# A Nanobody Meets a Blue Copper Protein: Reading an Interface One Mutation at a Time

The target is a blue (type 1) copper domain-containing protein from the archaeon *Salarchaeum*; proteins of this family typically carry electrons by means of a bound copper ion.

Target sequence: MDRRQFLRTAGVGSVAALAGCAGGTNVTVTSLPPETVLVKVAPDGGYKFSPDTLTIEAGTTVIWKWFDGGHNVVPDGIPAESDWKGHEEWEGPGFEHQHTFTVPGDYHYICVPHENLGMVGDITVVEE

The binder is a nanobody, a single antibody domain that reaches its target mainly through three loops, CDR1, CDR2 and CDR3.

Starting binder sequence: QVQLVESGGGLVQAGGSLRLSCAASGYTSSIYAMGWYRQAPGKERELVAGIFVGDGKTYYADSVKGRFTISRDNAKNTVYLQMNSLKPEDTAVYYCAAFVTGNYRAPYWGQGTQVTVSS

A model of the two together, with the target as the first chain:
Amino acid sequence: MDRRQFLRTAGVGSVAALAGCAGGTNVTVTSLPPETVLVKVAPDGGYKFSPDTLTIEAGTTVIWKWFDGGHNVVPDGIPAESDWKGHEEWEGPGFEHQHTFTVPGDYHYICVPHENLGMVGDITVVEE
Amino acid sequence: QVQLVESGGGLVQAGGSLRLSCAASGYTSSIYAMGWYRQAPGKERELVAGIFVGDGKTYYADSVKGRFTISRDNAKNTVYLQMNSLKPEDTAVYYCAAFVTGNYRAPYWGQGTQVTVSS
């Protein structure tokens, strides 16, 4: 992994560090590929995405991992050029959804059944 | 506009059963999912069960899995919640919700129906 590349994506790296990413062939279960960010869906049963606010470079993959049930990830205010569909079905623990963000701009997304409880997220995608 | 009318609530002893109904009317062709929520006093409203119109896929909260069954009668635009093996902790106001395409921020809600499970 190129350390200069990692530093240019410091926001991405910090989320990868939360996931315990060590990189390489280390058998730690929390390792993530380069330019990958983890968002937890309902950690500890709360109605939240964690982190709920991200800034990432174009080309970054975001992985949503479910920790509790009854949640989805639905785009609600994204750049017109984006092909991100989210995942509309309500899922439970262990489910994963991922998307590689290539279109710069601001992305707002929600958990449809829990938006009124504040379960929303924001991603800013910047050019590299 | 979508209107939702719940029925079937009431008082039941622990171990008993109830069947809730939710009839949808109005502009129902845009509904993509329906669900049952419940709210006990002092608690947040929680999703209990859901069903998707397109493929019929269902979701259940862990607390009700194996005891509750959601189903839908497309001909009547009606969703049912069969509640078996009821426990006192199932006591709540139960709300039907309908989710429509193009309006993800504000599902339509019913007025709610009280379910009370006595020990």
């Amino acid at each position: 992994m190129d350390r200069r590349q990692f530093l240019r994506t410091a926001g991405v790296g910090s989320v990868a560090a939360l996931a315990g990413c060590a990189g390489g062939t280390n058998v730690t279960v929390t390792s993530l590929p380069p330019e990958t960010v983890l968002v937890k869906v309902a950690p500890d049963g709360g109605y939240k995405f964690s982190p709920d606010t991200l800034t990432i470079e174009a080309g970054t993959t975001v992985i949503w991992k479910w920790f509790d049930g009854g949640h989805n990830v639905v785009p609600d205010g994204i750049p017109a050029e984006s092909d991100w569909k989210g995942h509309e079905e309500w899922e439970g623990p262990g489910f994963e959804h991922q998307h590689t963000f290539t279109v710069p701009g601001d992305y707002h997304y929600i958990c449809v059944p829990h938006e009124n409880l504040g379960m929303v997220g924001d991603i800013t995608v910047v050019e590299e | 506009q979508v209107q939702l009318v719940e029925s079937g609530g009431g008082l039941v002893q622990a171990g008993g059963s109830l069947r809730l109904s939710c009839a949808a009317s109005g502009y129902t062709s845009s509904i993509y999912a329906m669900g049952w929520y419940r709210q006990a006093p002092g608690k947040e409203r929680e999703l209990v069960a859901g069903i998707f119109v397109g493929d019929g896929k269902t979701y259940y909260a862990d607390s009700v899995k194996g005891r509750f069954t959601i189903s839908r009668d497309n001909a009547k635009n009606t969703v049912y919640l069969q509640m078996n093996s009821l426990k006192p902790e199932d006591t709540a106001v139960y709300y039907c919700a309908a989710f429509v395409t193009g309006n993800y921020r504000a599902p339509y809600w019913g007025q709610g129906t009280q379910v009370t499970v006595s020990s």

Residues are numbered sequentially along each chain. The site on the target is a surface built around W90, with acidic neighbors E88 and E89, the glycines G69 and G70, and a further patch formed by V74, D76, V112, P113 and E115. In the starting binder, F52 and Y59 of CDR2 and F99 of CDR3 all lie against W90. K57 pairs with E89, and R105 pairs with D76 and E115.

Both the structures and the verdicts here are computed predictions; nothing has been measured. Each candidate is compared with the baseline, the best design so far.

## 1. A33→Y

Q: A33 is a small residue in CDR1. What happens when a large aromatic ring takes its place?

A: The candidate ranks worse, so the baseline stays. A33 only grazes the target's W90, and with Y33 the model finds no dependable placement. Tyrosine is much bulkier than alanine, so crowding is a likely reason.

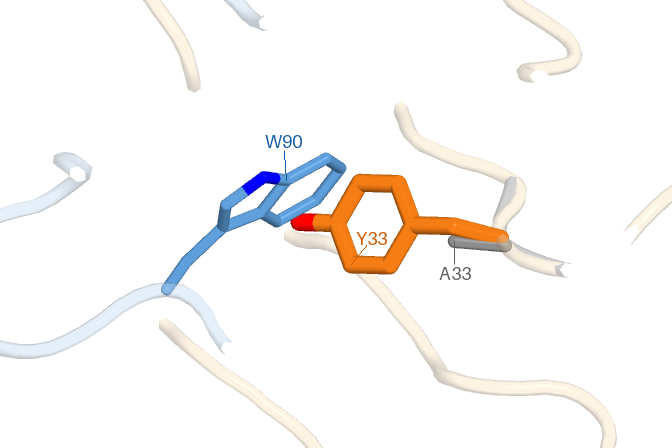
A33→Y laid onto the earlier pose beside target W90, with the old side chain gray, the new one orange and the target blue. In every panel, a dashed line is a polar contact in that particular model; the text goes by what most predictions agree on, which may be fewer bonds.

## 2. Y32→R + R105→N

Q: One mutation puts a positive charge in CDR1; the other removes one from CDR3. How does the pair fare?

A: Computed binding goes down, and the baseline is kept. Y32 had rested against E88, while R105 had paired with D76 and E115. Neither replacement is placed reliably. Losing the charge at 105 may hurt, since asparagine cannot form those salt bridges, but the two mutations are not separated here.

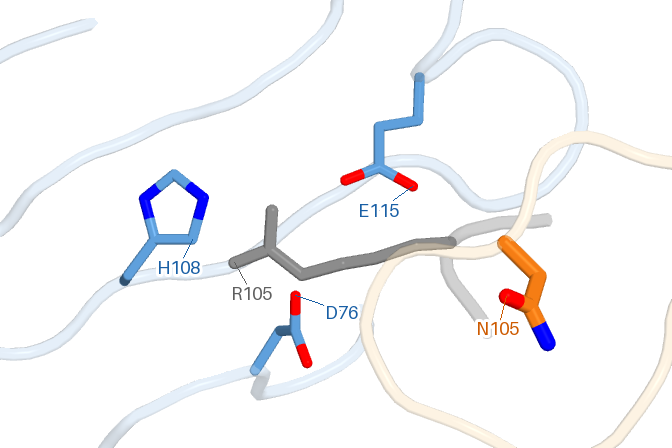
The R105→N change, with target residues D76, H108 and E115.

## 3. F99→R

Q: F99 sits in CDR3. Can a long, charged side chain stand in for its ring?

A: No: this is a predicted loss, and F99 remains in the baseline. The phenylalanine touches W90, V112 and P113 of the target, a largely nonpolar set. Arginine brings charge to that spot, which probably suits it poorly, and the model gives no trustworthy pose.

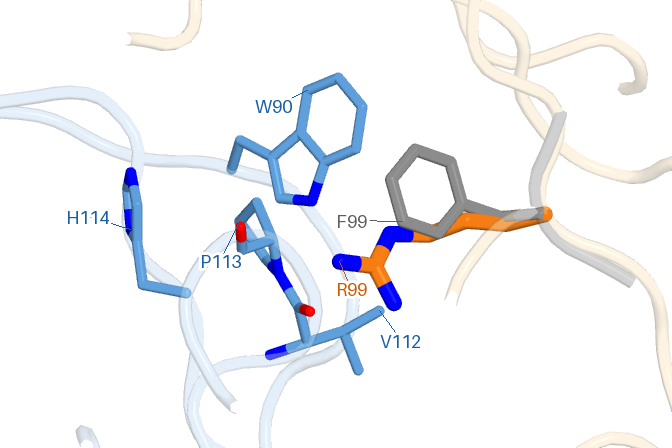
F99→R laid onto the earlier pose, near target residues W90, V112, P113 and H114.

## 4. F52→D

Q: F52 is a CDR2 aromatic. What if it becomes a short, acidic residue?

A: The candidate ranks better and becomes the new baseline. That is surprising from the local contacts: F52 had covered E88, E89 and W90, whereas D52 only skims E89 and W90, and K57 loses its salt bridge with E89. Elsewhere, binder E44 now meets L117, the backbone of R45 hydrogen-bonds to N116, and E46 hydrogen-bonds to Y47. These framework contacts may compensate, though they do not prove why the candidate gains.

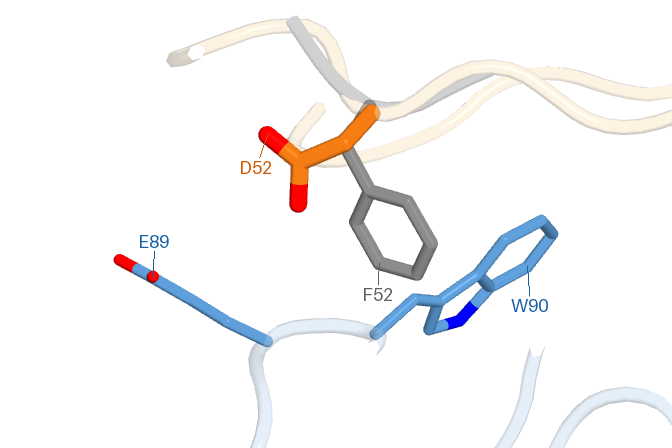
F52→D, with the old binder laid onto the new pose and target residues E89 and W90 shown.

## 5. Y59→W

Q: Y59, also in CDR2, is already aromatic. Is a larger aromatic an improvement?

A: It is predicted to be strongly harmful, and the baseline does not move. Y59 lies against G69, G70, W90 and E91, and its side chain hydrogen-bonds to the backbone of W90. Tryptophan's confident placement is missing. Its extra size is a plausible problem in a spot already filled by tyrosine.

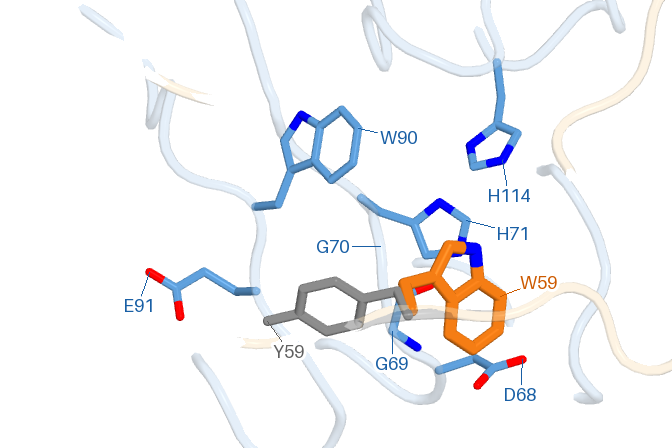
Y59→W laid onto the earlier pose, with target residues including G69, G70, W90 and E91.

## 6. Y59→F

Q: The same position again, now keeping the ring but dropping the hydroxyl. Does that matter?

A: Yes, computed binding goes up, and F59 enters the baseline. The ring keeps its contacts with G69, G70, W90 and E91 but gives up the hydrogen bond to W90's backbone. Meanwhile K57 forms a salt bridge with E91. The ring's nonpolar contact seems to matter more here than the hydroxyl, with the new charge pair as possible help.

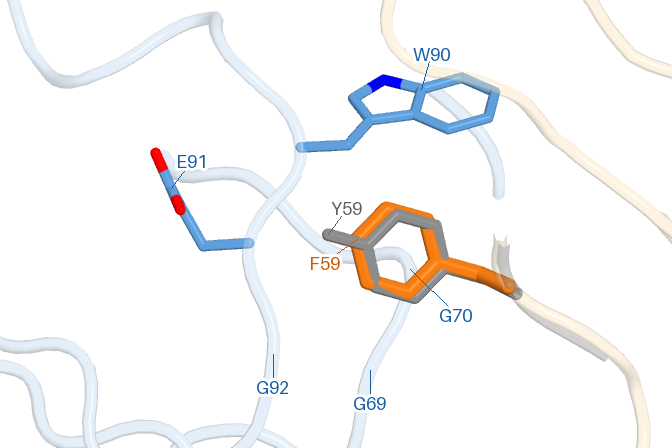
Y59→F, with target residues G69, G70, W90, E91 and G92.

## 7. Y32→F + F59→S

Q: CDR1 loses a hydroxyl while CDR2 swaps a ring for a tiny polar side chain. What is the result?

A: The candidate ranks far worse and is set aside. In the baseline, Y32 touches E88 and W90, and F59 covers G69, G70, W90 and E91. Neither new residue has a reliable pose. Serine is too small to replace the ring's contact area, a likely contributor, but the pair leaves each mutation's share unknown.

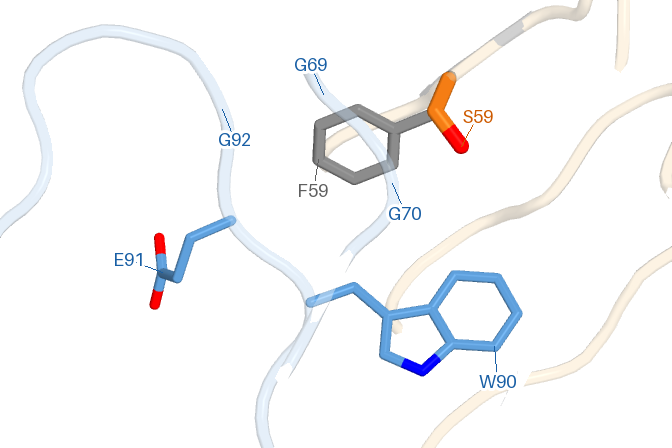
The F59→S change laid onto the earlier pose, with target residues G69, G70, W90, E91 and G92.

## 8. G50→M

Q: G50 has no side chain and lies at the start of CDR2. Is there room for a long, flexible one?

A: Apparently not: there is a large predicted loss, and glycine stays in the baseline. G50 makes only a light contact with W90. Methionine adds considerable bulk so close to the target, and the model cannot settle its position; a clash is a reasonable inference.

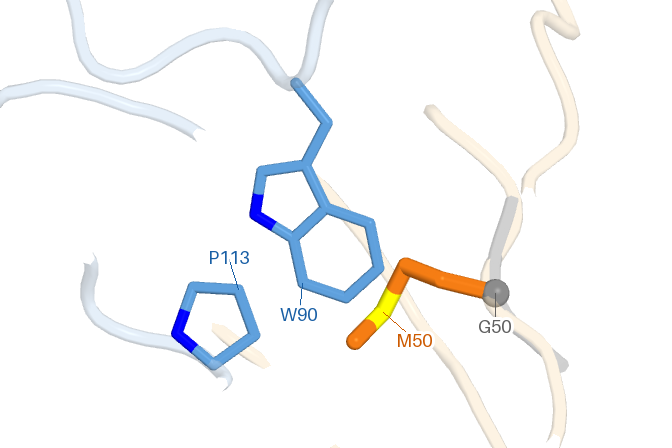
G50→M laid onto the earlier pose, near target W90 and P113.

## 9. D52→N

Q: Aspartate and asparagine have almost the same size, but only one is charged. Does the charge count at position 52?

A: The candidate ranks far better and becomes the baseline. D52 had hardly met E89 and W90; N52 lies against W90, and its side chain hydrogen-bonds to that residue's backbone. Removing a negative charge near acidic E89 probably helps. D55 now comes close to E89, a like-charge approach that evidently does not cancel the predicted gain.

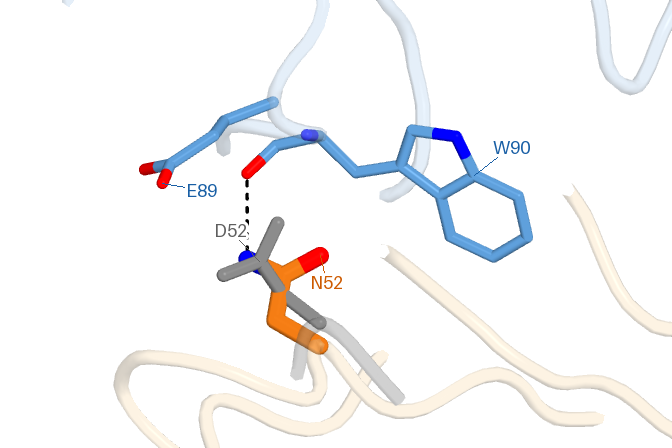
D52→N, with target residues E89 and W90.

## 10. N52→Y + F99→L

Q: CDR2 gains an aromatic ring while CDR3 gives one up. Does the exchange balance?

A: It does not; computed binding goes down sharply, and the baseline is unchanged. N52's hydrogen bond to W90's backbone and F99's contacts with W90, V112 and P113 are both put at risk, and neither new side chain is placed with confidence. Leucine is nonpolar but not aromatic, so it is only a partial substitute. Which mutation does more harm cannot be told.

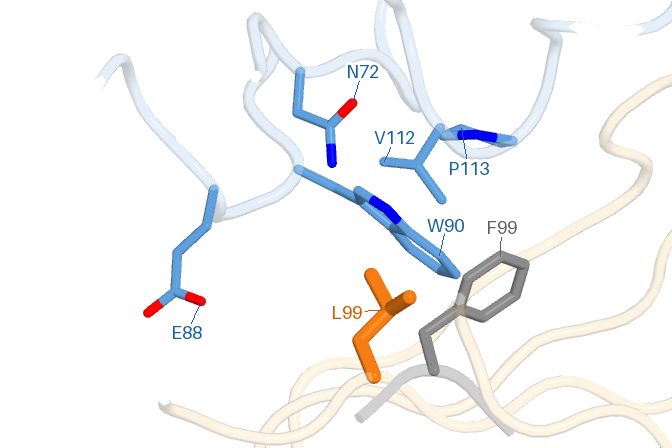
The F99→L change, with target residues N72, E88, W90, V112 and P113.

## 11. R105→I + A106→H

Q: Two neighbors in CDR3 change together: a charged residue turns greasy, and a small one becomes a polar ring. What follows?

A: The pair is predicted to be helpful, and both mutations join the baseline. R105 had touched D76 and paired with D76 and E115. I105 instead meets V74, D76 and I110, while H106, where alanine had no steady contact, hydrogen-bonds to E115. Nonpolar contact plus a replacement polar link may outweigh the lost salt bridges. The gain belongs to the pair.

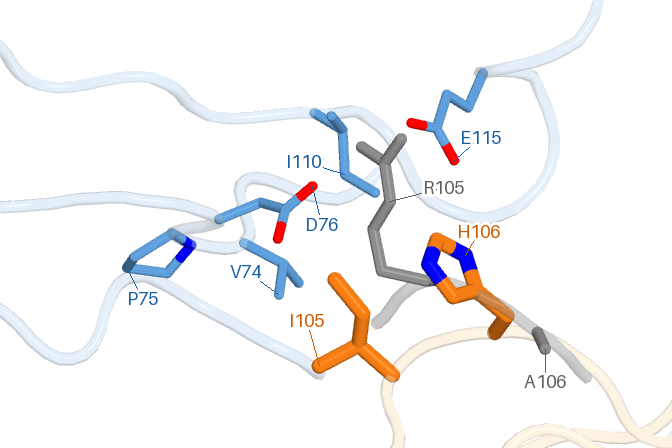
R105→I + A106→H, with the old binder laid onto the new pose and target residues V74, P75, D76, I110 and E115.

## 12. N52→F

Q: Phenylalanine occupied position 52 in the starting binder. Can it return to the present baseline?

A: The return ranks far worse, so N52 holds its place. Asparagine's contact with W90 and hydrogen bond to its backbone give way to an unresolved pose. Phenylalanine is larger and cannot make that side-chain hydrogen bond, which plausibly explains much of the loss.

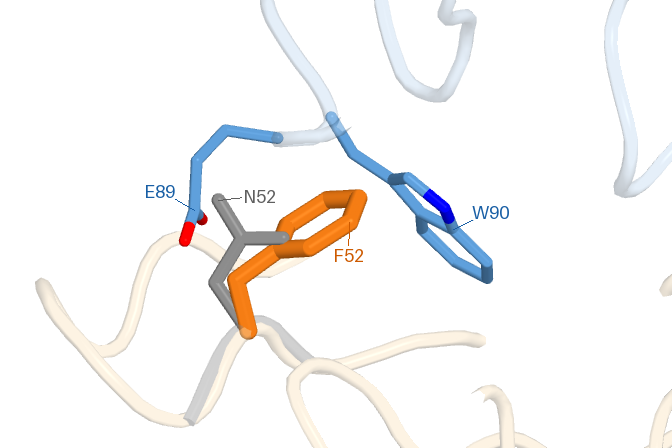
N52→F laid onto the earlier pose, with target residues E89 and W90.

## 13. A33→Y

Q: This CDR1 mutation has been seen before, but its surroundings have changed. Is the answer different now?

A: Only in degree: this time the predicted loss is large, and alanine remains in the baseline. A33 now sits snugly against W90, and Y33 again lacks a credible placement. Added bulk beside W90 is still the simplest explanation.

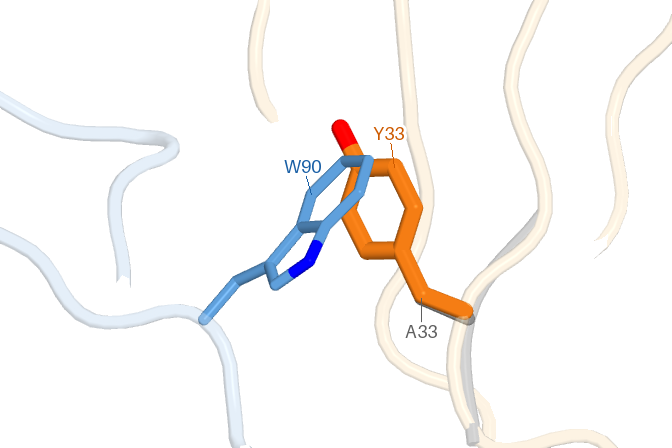
A33→Y laid onto the earlier pose, with target W90.

## 14. F59→V

Q: Valine is nonpolar like phenylalanine, but smaller and without a ring. Is being greasy enough at position 59?

A: It is predicted to be very harmful, and the baseline keeps F59. The ring spans G69, G70, W90 and E91; valine has less surface to offer, and its pose is uncertain. Size, and perhaps aromaticity, appears to be needed along with nonpolar character.

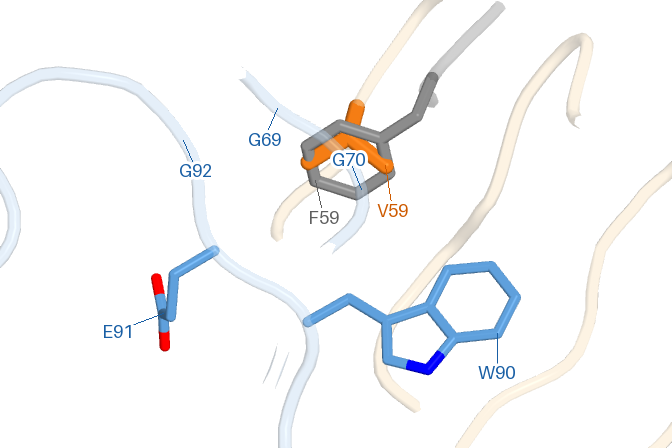
F59→V, with target residues G69, G70, W90, E91 and G92.

## 15. N52→F + F59→Y

Q: Both CDR2 positions go back to the residues of the starting binder. Does the old pairing work here?

A: This candidate ranks far worse, leaving the baseline as it was. N52's polar link to W90 and F59's broad contact are replaced by side chains the model cannot place securely. N52→F is already harmful alone, so it may account for the drop; what F59→Y adds is unclear.

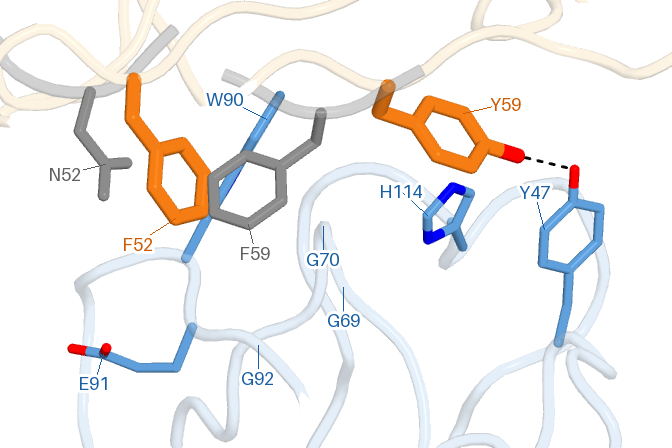
F59→Y + N52→F, with target residues including Y47, G69, G70, W90 and E91.

## 16. N52→E

Q: Glutamate is polar, like asparagine, but longer and negatively charged. Will it serve at position 52?

A: Computed binding falls steeply, and the baseline stands. Yet the contacts look respectable: E52 still hydrogen-bonds to W90's backbone and touches W90, and it also reaches E89. That last neighbor is the likely trouble, since two negative charges repel.

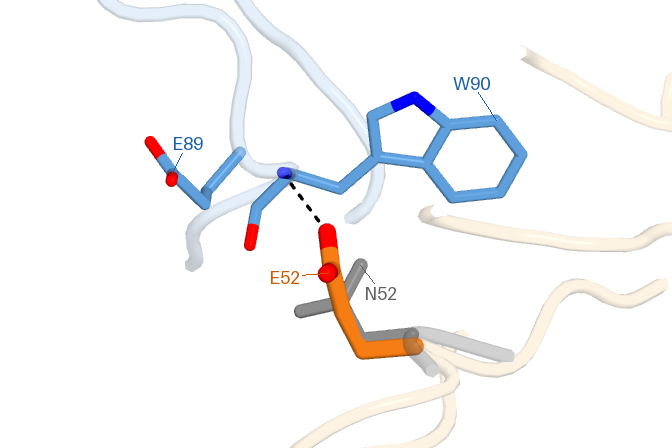
N52→E, with target residues E89 and W90.

## 17. Y32→H

Q: In CDR1, tyrosine gives way to a smaller polar ring. Is it an adequate replacement?

A: No, a large predicted loss follows, and Y32 is retained. H32 still touches E88, but the hydrogen bond that Y32 makes to N72 is gone. Farther off, N52 loses its contact with W90, and H106 its hydrogen bond to E115. Histidine's different size and polarity may unsettle the wider interface.

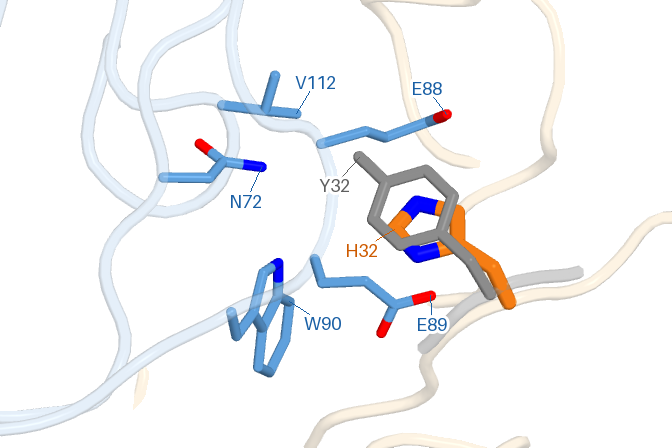
Y32→H, with target residues N72, E88, E89, W90 and V112.

## 18. G50→S

Q: Serine is among the smallest side chains. Can position 50 accept even this?

A: The candidate ranks far worse, and the baseline keeps glycine. G50 barely meets W90, and S50 has no settled pose. Even a small addition seems to be unwelcome here, though the contacts alone do not show why the penalty is so large.

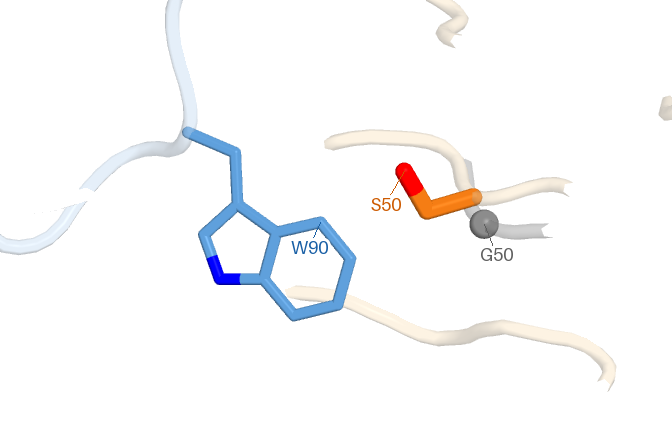
G50→S, with target W90.

## What this target wants from a binder

The overall best is the baseline that emerged with R105→I + A106→H. It also carries N52 and F59, and it ranks far better than the starting binder.

Final binder sequence: QVQLVESGGGLVQAGGSLRLSCAASGYTSSIYAMGWYRQAPGKERELVAGINVGDGKTFYADSVKGRFTISRDNAKNTVYLQMNSLKPEDTAVYYCAAFVTGNYIHPYWGQGTQVTVSS

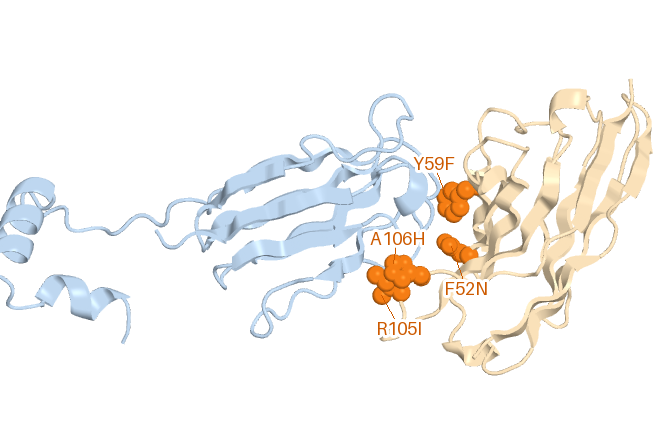
The whole final complex, with the target pale blue, the binder pale orange and the side chains that differ from the start shown as orange spheres.

The predictions favor a binder organized around W90. Position 59 wants a phenylalanine: tyrosine is workable but weaker, while tryptophan and valine do badly. Position 52 wants a short, neutral, polar side chain, and asparagine fits best. Aspartate serves less well, glutamate fails beside E89, and phenylalanine is a poor fit once the rest of the interface has adapted.

Beside W90, positions 33 and 50 should stay small, as alanine and glycine. Position 99 favors phenylalanine against W90, V112 and P113; arginine is harmful, while leucine was tried only in company. Position 32 favors tyrosine, which reaches N72 and E88; histidine is a poor substitute.

At the far patch, isoleucine at 105 and histidine at 106 work as a pair, against V74, D76 and I110 and with E115; their separate worth is unknown. K57 suits the acidic rim by pairing with E91. The predictions therefore advise against extra bulk next to W90, a charge in place of F99, and a long acidic side chain near E89.